# Fitting a nanobody to a methionine-rich surface

A surface rich in methionine poses a problem of shape. Its side chains are nonpolar and flexible, so they can adapt to a partner but offer few directional bonds to fix that partner in place. The nucleoid-associated protein HMPREF9698_01083 presented such a site, made of methionine-rich helices and a C-terminal loop. All structures and binding effects described here were predicted, not measured.

Target sequence: MRGMGNMQGMMKKMKKMQKEMEEAQTKLNESQFTGSANNDLVQVTLNGEKKVQAVTIKEEIVDPEDKEIIEDLVQLAMNDALDKVDQETERVMGKYTKGLGGLPGF

Starting nanobody: QWQLVESGGGLVQAGGSLRLSCTASGFLSDIALIGWYRQTAGNEREWVAFILFGTWSKYADSVKGRFTISRDNAKNTVYLQMNSLKPEDTAVYYCAAILKATWGTSWGQGTPVTVSS

This is the structural model for those sequences.
């Protein structure tokens, strides 16, 4: 059956793509991404699910009279780590979705 | 027969928001890809956003940061949240799905969206 053969081939391609994307996502979830602020004075480490794994604050910036500096540096380091997760996710996953913008005309 | 029903279109001023809904007659888990297309007068339909294999979303460059696609499996419904709307977003918006079992495409009837300046 001609139509069945084309559909069966497409279904195989899509199942393979789904499996590869799931495997790639699992590897991303296990990866660690470290963002930094001010020459590593504050570092934040996320995994690929954006769950915080560690926060490191060097003693030289710890000042109980000025907690806003710590808050600002943590925010900067967190955003840096989040950007790295987003960049790596796009690098790894973008190849699978490239060219799929044309439903149903892939 | 698989059916898709859109709702939520209407008239809105530039800068405003709308949320479109697309309800499927079957389970979303039976769908490989579901998303939104739009068509302006005199042009071909263009894709806007889709969800692939239930989890991976992609957006057209023209709508990134302004539109969000999401789903509710319990309601068999996919949403398009449209923020910061521009006159160039004026179109008829269609929901479309590709079924896992057949690789066949199902289309909704469309819901008009008009963004006035």
């Amino acid at each position: 059956m001609r139509g069945m053969g084309n559909m069966q081939g497409m279904m195989k391609k899509m199942k393979k793509m789904q499996k590869e994307m799931e495997e790639a996502q699992t590897k991303l979830n296990e990866s660690q991404f470290t963002g930094s602020a001010n020459n590593d004075l504050v570092q934040v480490t996320l995994n690929g699910e954006k769950k915080v794994q560690a926060v490191t604050i060097k003693e030289e910036i710890v000042d109980p009279e000025d907690k806003e500096i710590i808050e600002d540096l943590v925010q900067l380091a967190m955003n840096d780590a989040l950007d790295k997760v987003d960049q790596e996710t796009e690098r790894v996953m973008g190849k699978y979705t490239k060219g799929l913008g044309g439903l149903p005309g892939f | 027969q698989w059916q898709l029903v859109e709702s939520g279109g209407g008239l809105v001023q530039a800068g405003g928001s709308l949320r479109l809904s697309c309800t499927a007659s079957g389970f979303l888990s039976d769908i490989a890809l579901i998303g939104w297309y739009r068509q302006t007068a005199g042009n071909e339909r263009e894709w806007v956003a889709f969800i692939l294999f239930g989890t991976w979303s992609k957006y057209a460059d023209s709508v990134k940061g302004r539109f969000t696609i999401s789903r509710d499996n319990a309601k068999n419904t996919v949403y398009l949240q449209m923020n910061s709307l521009k006159p160039e977003d004026t179109a008829v918006y269609y929901c479309a799905a590709i079924l896992k079992a057949t690789w066949g495409t199902s289309w909704g009837q469309g819901t008009p969206v008009t963004v006035s300046s």

Residues are numbered sequentially along each chain, without an antibody numbering scheme. Each variant was compared with its parent, the best design up to that point.

## The CDR2 and CDR3 faces

The double substitution W56Y/W103G was computed to be favorable. In the binder's CDR2, W56 had rested on target M21 and E22, whereas tyrosine lay against target T89 and M93. In CDR3, W103 had covered target M7, M10 and M14, and glycine only grazed the last two. The binder shifted, gaining a hydrogen bond from its Y37 to the backbone of target P104 and trading several packing contacts. Removing bulk may have allowed a better seating, although neither substitution was tested alone. This variant became the parent.

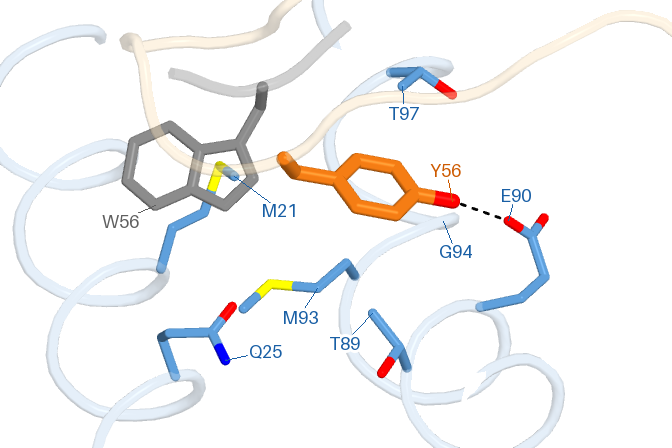
W56Y near target M21, T89 and M93, with the old side chain gray, the new one orange and target residues blue. Each close-up shows one of several predicted models, with close polar atoms joined by dashes; the description keeps to bonds found in a majority of the models.

With I98T in CDR3, predicted affinity fell sharply. The isoleucine had nestled against target L100 and L103, and the variant could not be placed reliably on the target. Threonine is also branched, but it is smaller and carries a hydroxyl, which probably suited these leucines poorly.

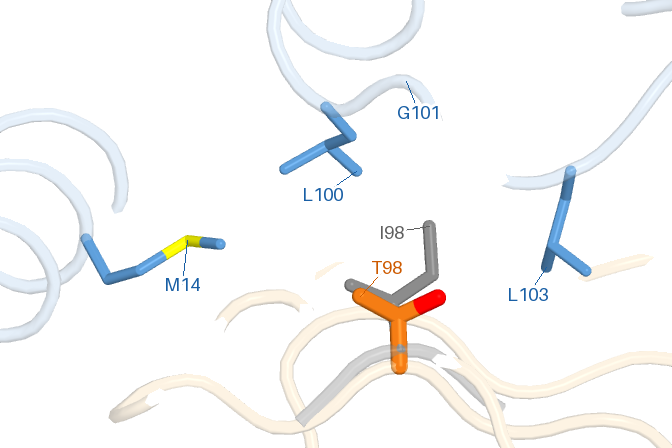
I98T laid onto the parent's pose, beside target M14, L100 and L103.

The CDR2 variant F53Q ranked far worse. The phenylalanine had spanned target M14, M17, Q18 and M21, along one face of a helix, and no dependable binding geometry emerged with glutamine. Aromatic rings pair well with the polarizable sulfur of methionine, and a polar amide was presumably a poor replacement.

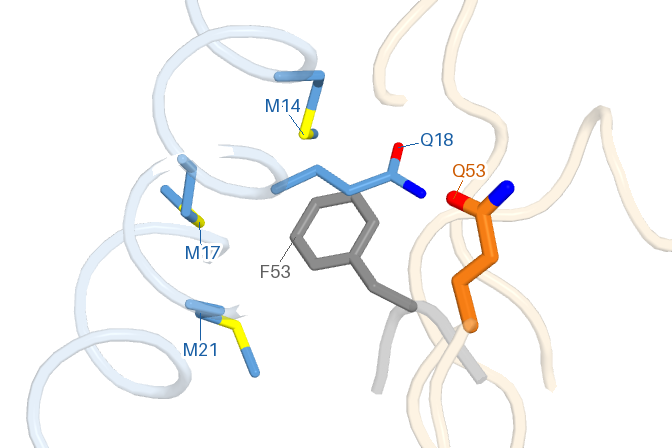
F53Q superimposed on the parent's pose, with target M14, M17, Q18 and M21.

Predicted affinity rose with K100M in CDR3. The lysine had touched target M14 and hydrogen-bonded to target Q18. Methionine gave up that bond but lay across target M11, M14 and K15, while binder W47 gained contact with target G105 and binder Y56 with target M21. Broader nonpolar packing apparently outweighed the polar bond, and K100M was carried forward.

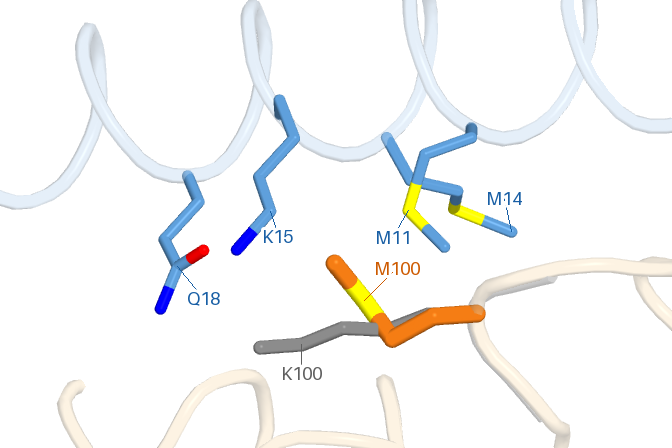
K100M beside target M11, M14, K15 and Q18.

## The helices and the adjoining loop

Y56N was expected to be a much weaker binder. In the new parent, the tyrosine contacted target M21, T89, M93, G94 and T97 and formed a hydrogen bond to target E90. The asparagine variant had no well-defined position on the target. Although asparagine can form hydrogen bonds, it probably lacked the reach and flat surface needed to bridge these helical segments.

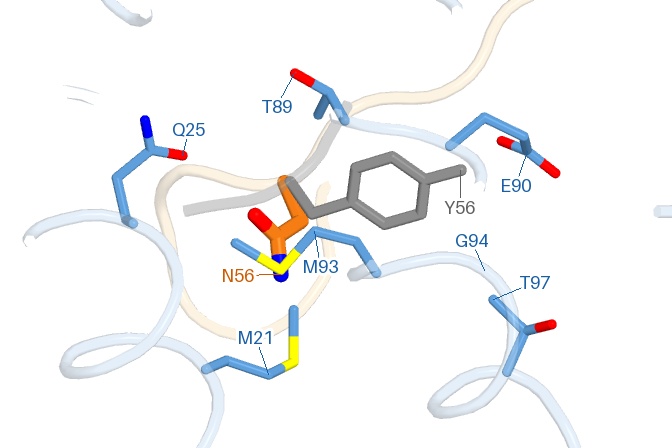
Y56N laid onto the parent's pose, near target M21, T89, E90 and M93.

The CDR1 substitution L33I was computed to be unfavorable. Both isomers contacted target L100 and F106. Elsewhere, binder T105 exchanged packing against target G102 for a hydrogen bond to its backbone, and binder W107 reached target P104. These contacts did not explain the decline, although branching closer to the backbone can alter how a side chain fits.

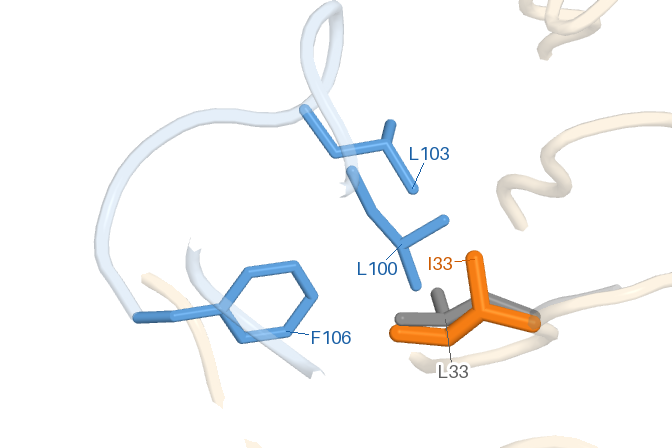
L33I with target L100, L103 and F106.

When I98T was made in the parent carrying K100M, predicted affinity decreased. This time the complex could be modelled, and it showed threonine only brushing target M14 and L103, where isoleucine had packed against target L100 and L103. Binder T105 also lost contact with target G102. The penalty was smaller than before, but both backgrounds suggested a need for isoleucine's nonpolar bulk.

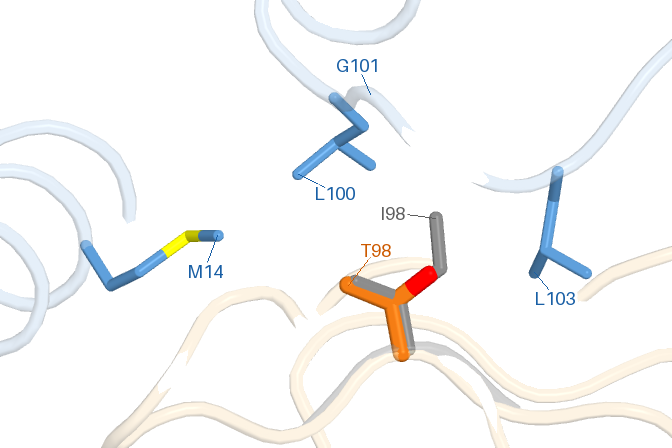
I98T near target M14, L100, G101 and L103.

Y56R brought a large fall in predicted affinity. No trustworthy arrangement replaced the one in which tyrosine had lain between target M21 and the helix bearing target M93. Arginine might seem a natural partner for nearby target E90, but a flexible, charged chain apparently could not stand in for the ring.

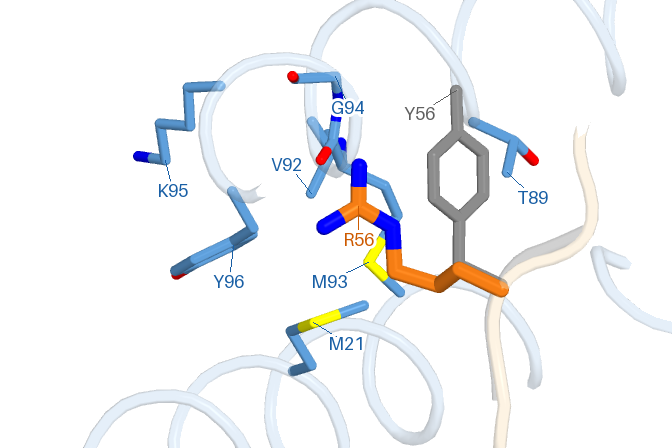
Y56R superimposed on the parent's pose, with target M21, T89, M93 and G94.

The CDR3 pair M100K/A101E ranked worse. Lysine recovered its hydrogen bond to target Q18 and kept target M14, but lost target M11 and K15. Glutamate leaned on target M7 and M11, which alanine had scarcely reached. Given the earlier result for K100M, the reversal probably contributed to the decline. A charge beside methionines may also have been costly, but A101E was not tested separately.

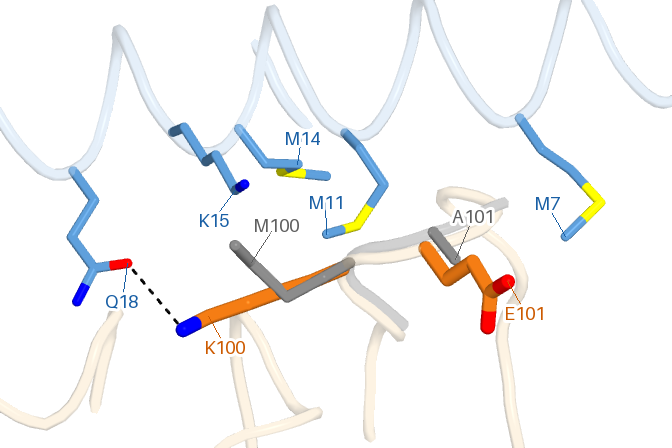
M100K/A101E beside target M7, M11, M14, K15 and Q18.

Y56R/L99F was computed to be strongly unfavorable. In the parent, binder Y56 was extensively engaged, while binder L99 made only glancing contact with target M14. The variant's placement was too uncertain to interpret. Because Y56R alone had behaved similarly, it could account for the result; L99F provided no evident rescue, and its own effect remained unknown.

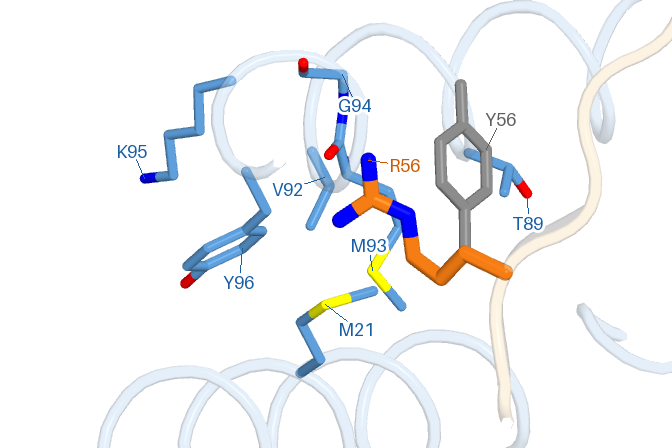
Y56R from Y56R/L99F, laid onto the parent's pose near target M21, T89 and M93.

## The flanks of the CDR2 and CDR3 contacts

T55I in CDR2 increased predicted affinity. Threonine had contacted only target Q25, whereas isoleucine extended to target M21 and E22 as well, and binder L52 regained a contact with target T97. Even polar residues such as glutamate and glutamine have nonpolar stems, and the larger hydrocarbon side chain probably used these along with the methionine. T55I was kept in the parent.

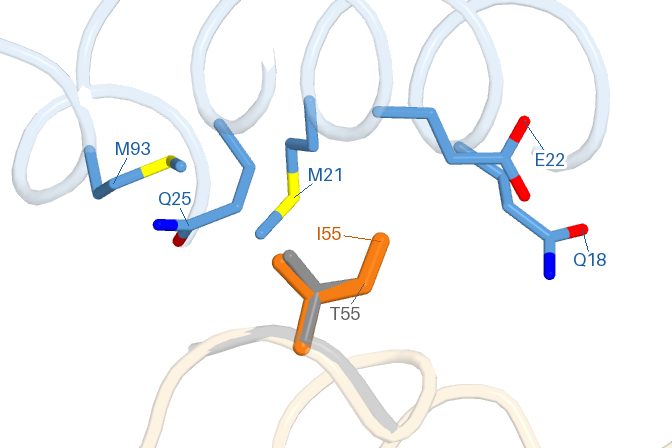
T55I with target M21, E22 and Q25.

For F50R/G103K, predicted affinity fell steeply. Binder F50 had contacted target T97 and F106, and arginine retained only the latter. In CDR3, lysine lay along target M10 and M14 and hydrogen-bonded to the backbone of target G99. Packing was lost between binder A32 and target M14, and between binder Y37 and target L103. Added charge at a largely nonpolar interface may have been responsible, but this variant could not separate the substitutions.

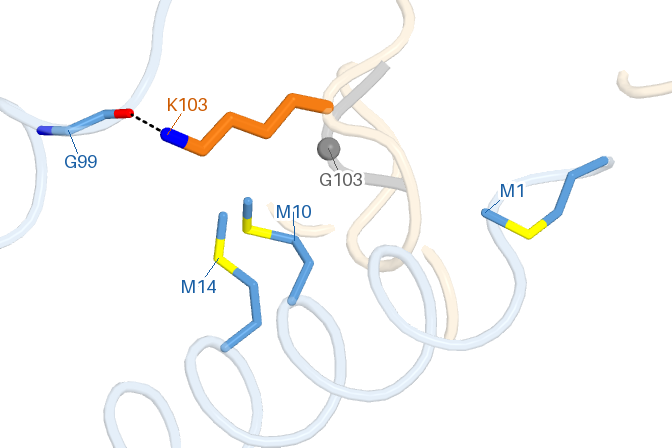
G103K from F50R/G103K, near target M1, M10, M14 and G99.

The variant A96W, altered at the base of CDR3, was expected to be a weaker binder. Tryptophan kept alanine's contact with target L103 and added target P104. However, binder L33, Y37 and T105 lost their packing against target F106, L103 and G102, respectively, although binder K58 gained target F106. The large ring seemed to disturb the seating of the target's loop.

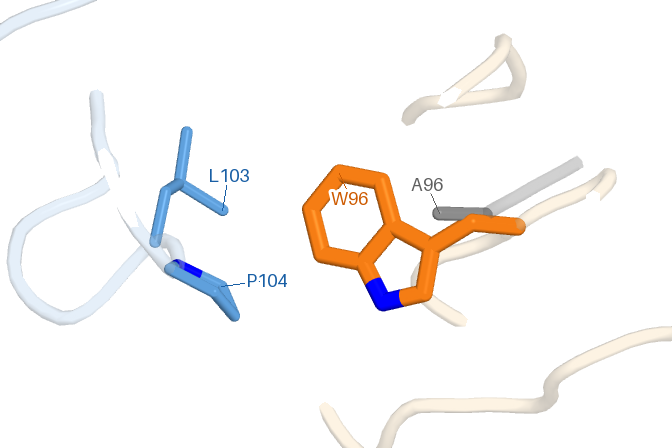
A96W beside target L103 and P104.

G103R left predicted affinity essentially unchanged, and the parent was retained. Where glycine had hardly met the target, arginine packed against target M10 and M14 and hydrogen-bonded to the backbone of target G99. Lost packing at binder A32, Y37 and L52 may have offset these gains. Tolerance of a similar positive side chain here also pointed to F50R as the likelier liability in F50R/G103K.

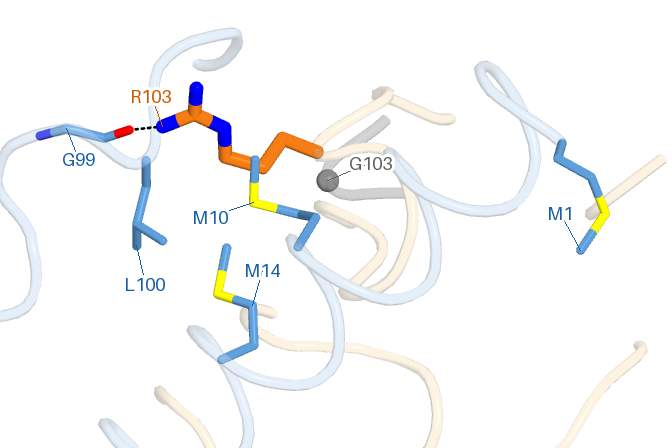
G103R with target M10, M14, G99 and L100.

Y56P ranked far below the parent. The tyrosine had rested on target T89, M93, G94 and T97, and the proline variant yielded no reliable model of the complex. Proline both removes the aromatic ring and constrains the backbone. Since asparagine and arginine had also fared badly, loss of the ring was the simplest shared explanation.

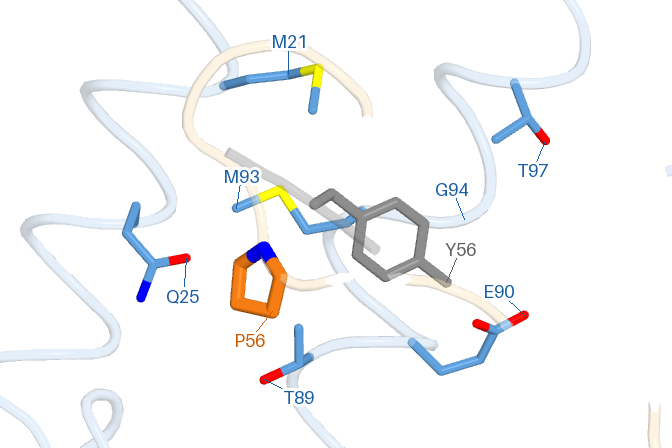
Y56P superimposed on the parent's pose, near target T89, M93, G94 and T97.

Predicted affinity decreased with I55Y. Isoleucine had fitted against target M21, E22 and Q25, but tyrosine merely skimmed the last two, and binder L52 and Y56 both lost target T97. Taken with the threonine comparison, this suggested that the position favored a compact nonpolar shape over size alone.

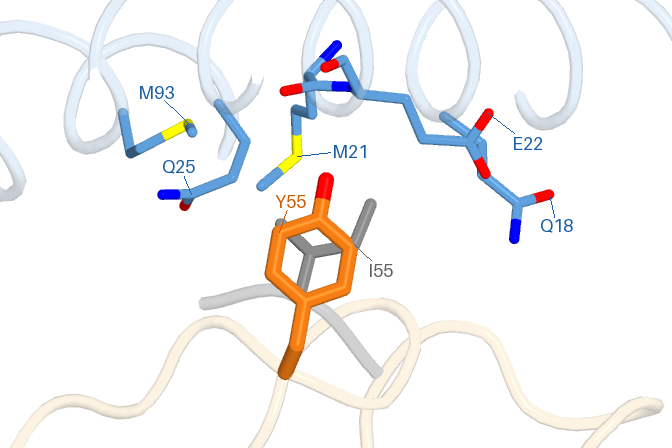
I55Y beside target M21, E22 and Q25.

## The interface as a whole

The best design carried T55I/W56Y/K100M/W103G. It ranked far better than the starting nanobody, and its interface was predicted with moderate confidence.

Final nanobody: QWQLVESGGGLVQAGGSLRLSCTASGFLSDIALIGWYRQTAGNEREWVAFILFGIYSKYADSVKGRFTISRDNAKNTVYLQMNSLKPEDTAVYYCAAILMATGGTSWGQGTPVTVSS

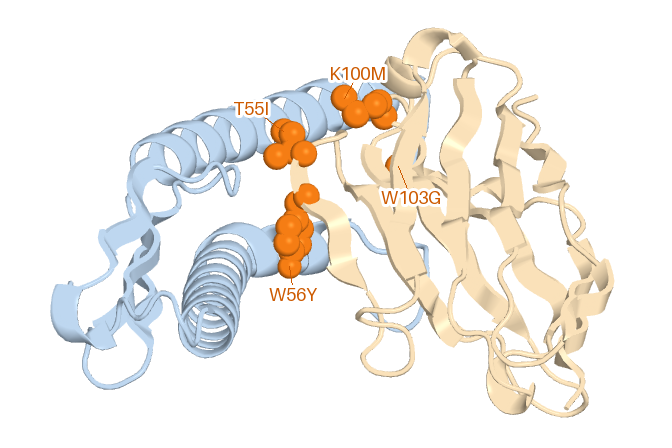
The final complex, with the target pale blue, the binder pale orange and side chains that differ from the start shown as orange spheres.

Against the target's helices, the predictions favored aromatic rings at binder positions 53 and 56: phenylalanine along target M14, M17 and M21, and tyrosine near target M93. They also favored isoleucine at binder position 55 and methionine at 100, each of which widened nonpolar packing. Around target L100 and the C-terminal loop, the preferred binder residues were L33, I98 and a small A96, with F50 and framework Y37, W47 and W107 providing further modelled contacts. Binder position 103 accepted glycine or arginine about equally.

The predictions argued against polar replacements at binder positions 53 and 98, loss of the ring at 56, isoleucine at 33, bulky aromatics at 55 and 96, and probably a charge at 50. Overall, they favored nonpolar side chains sized and shaped for each patch, and an added hydrogen bond did not by itself make a design rank better.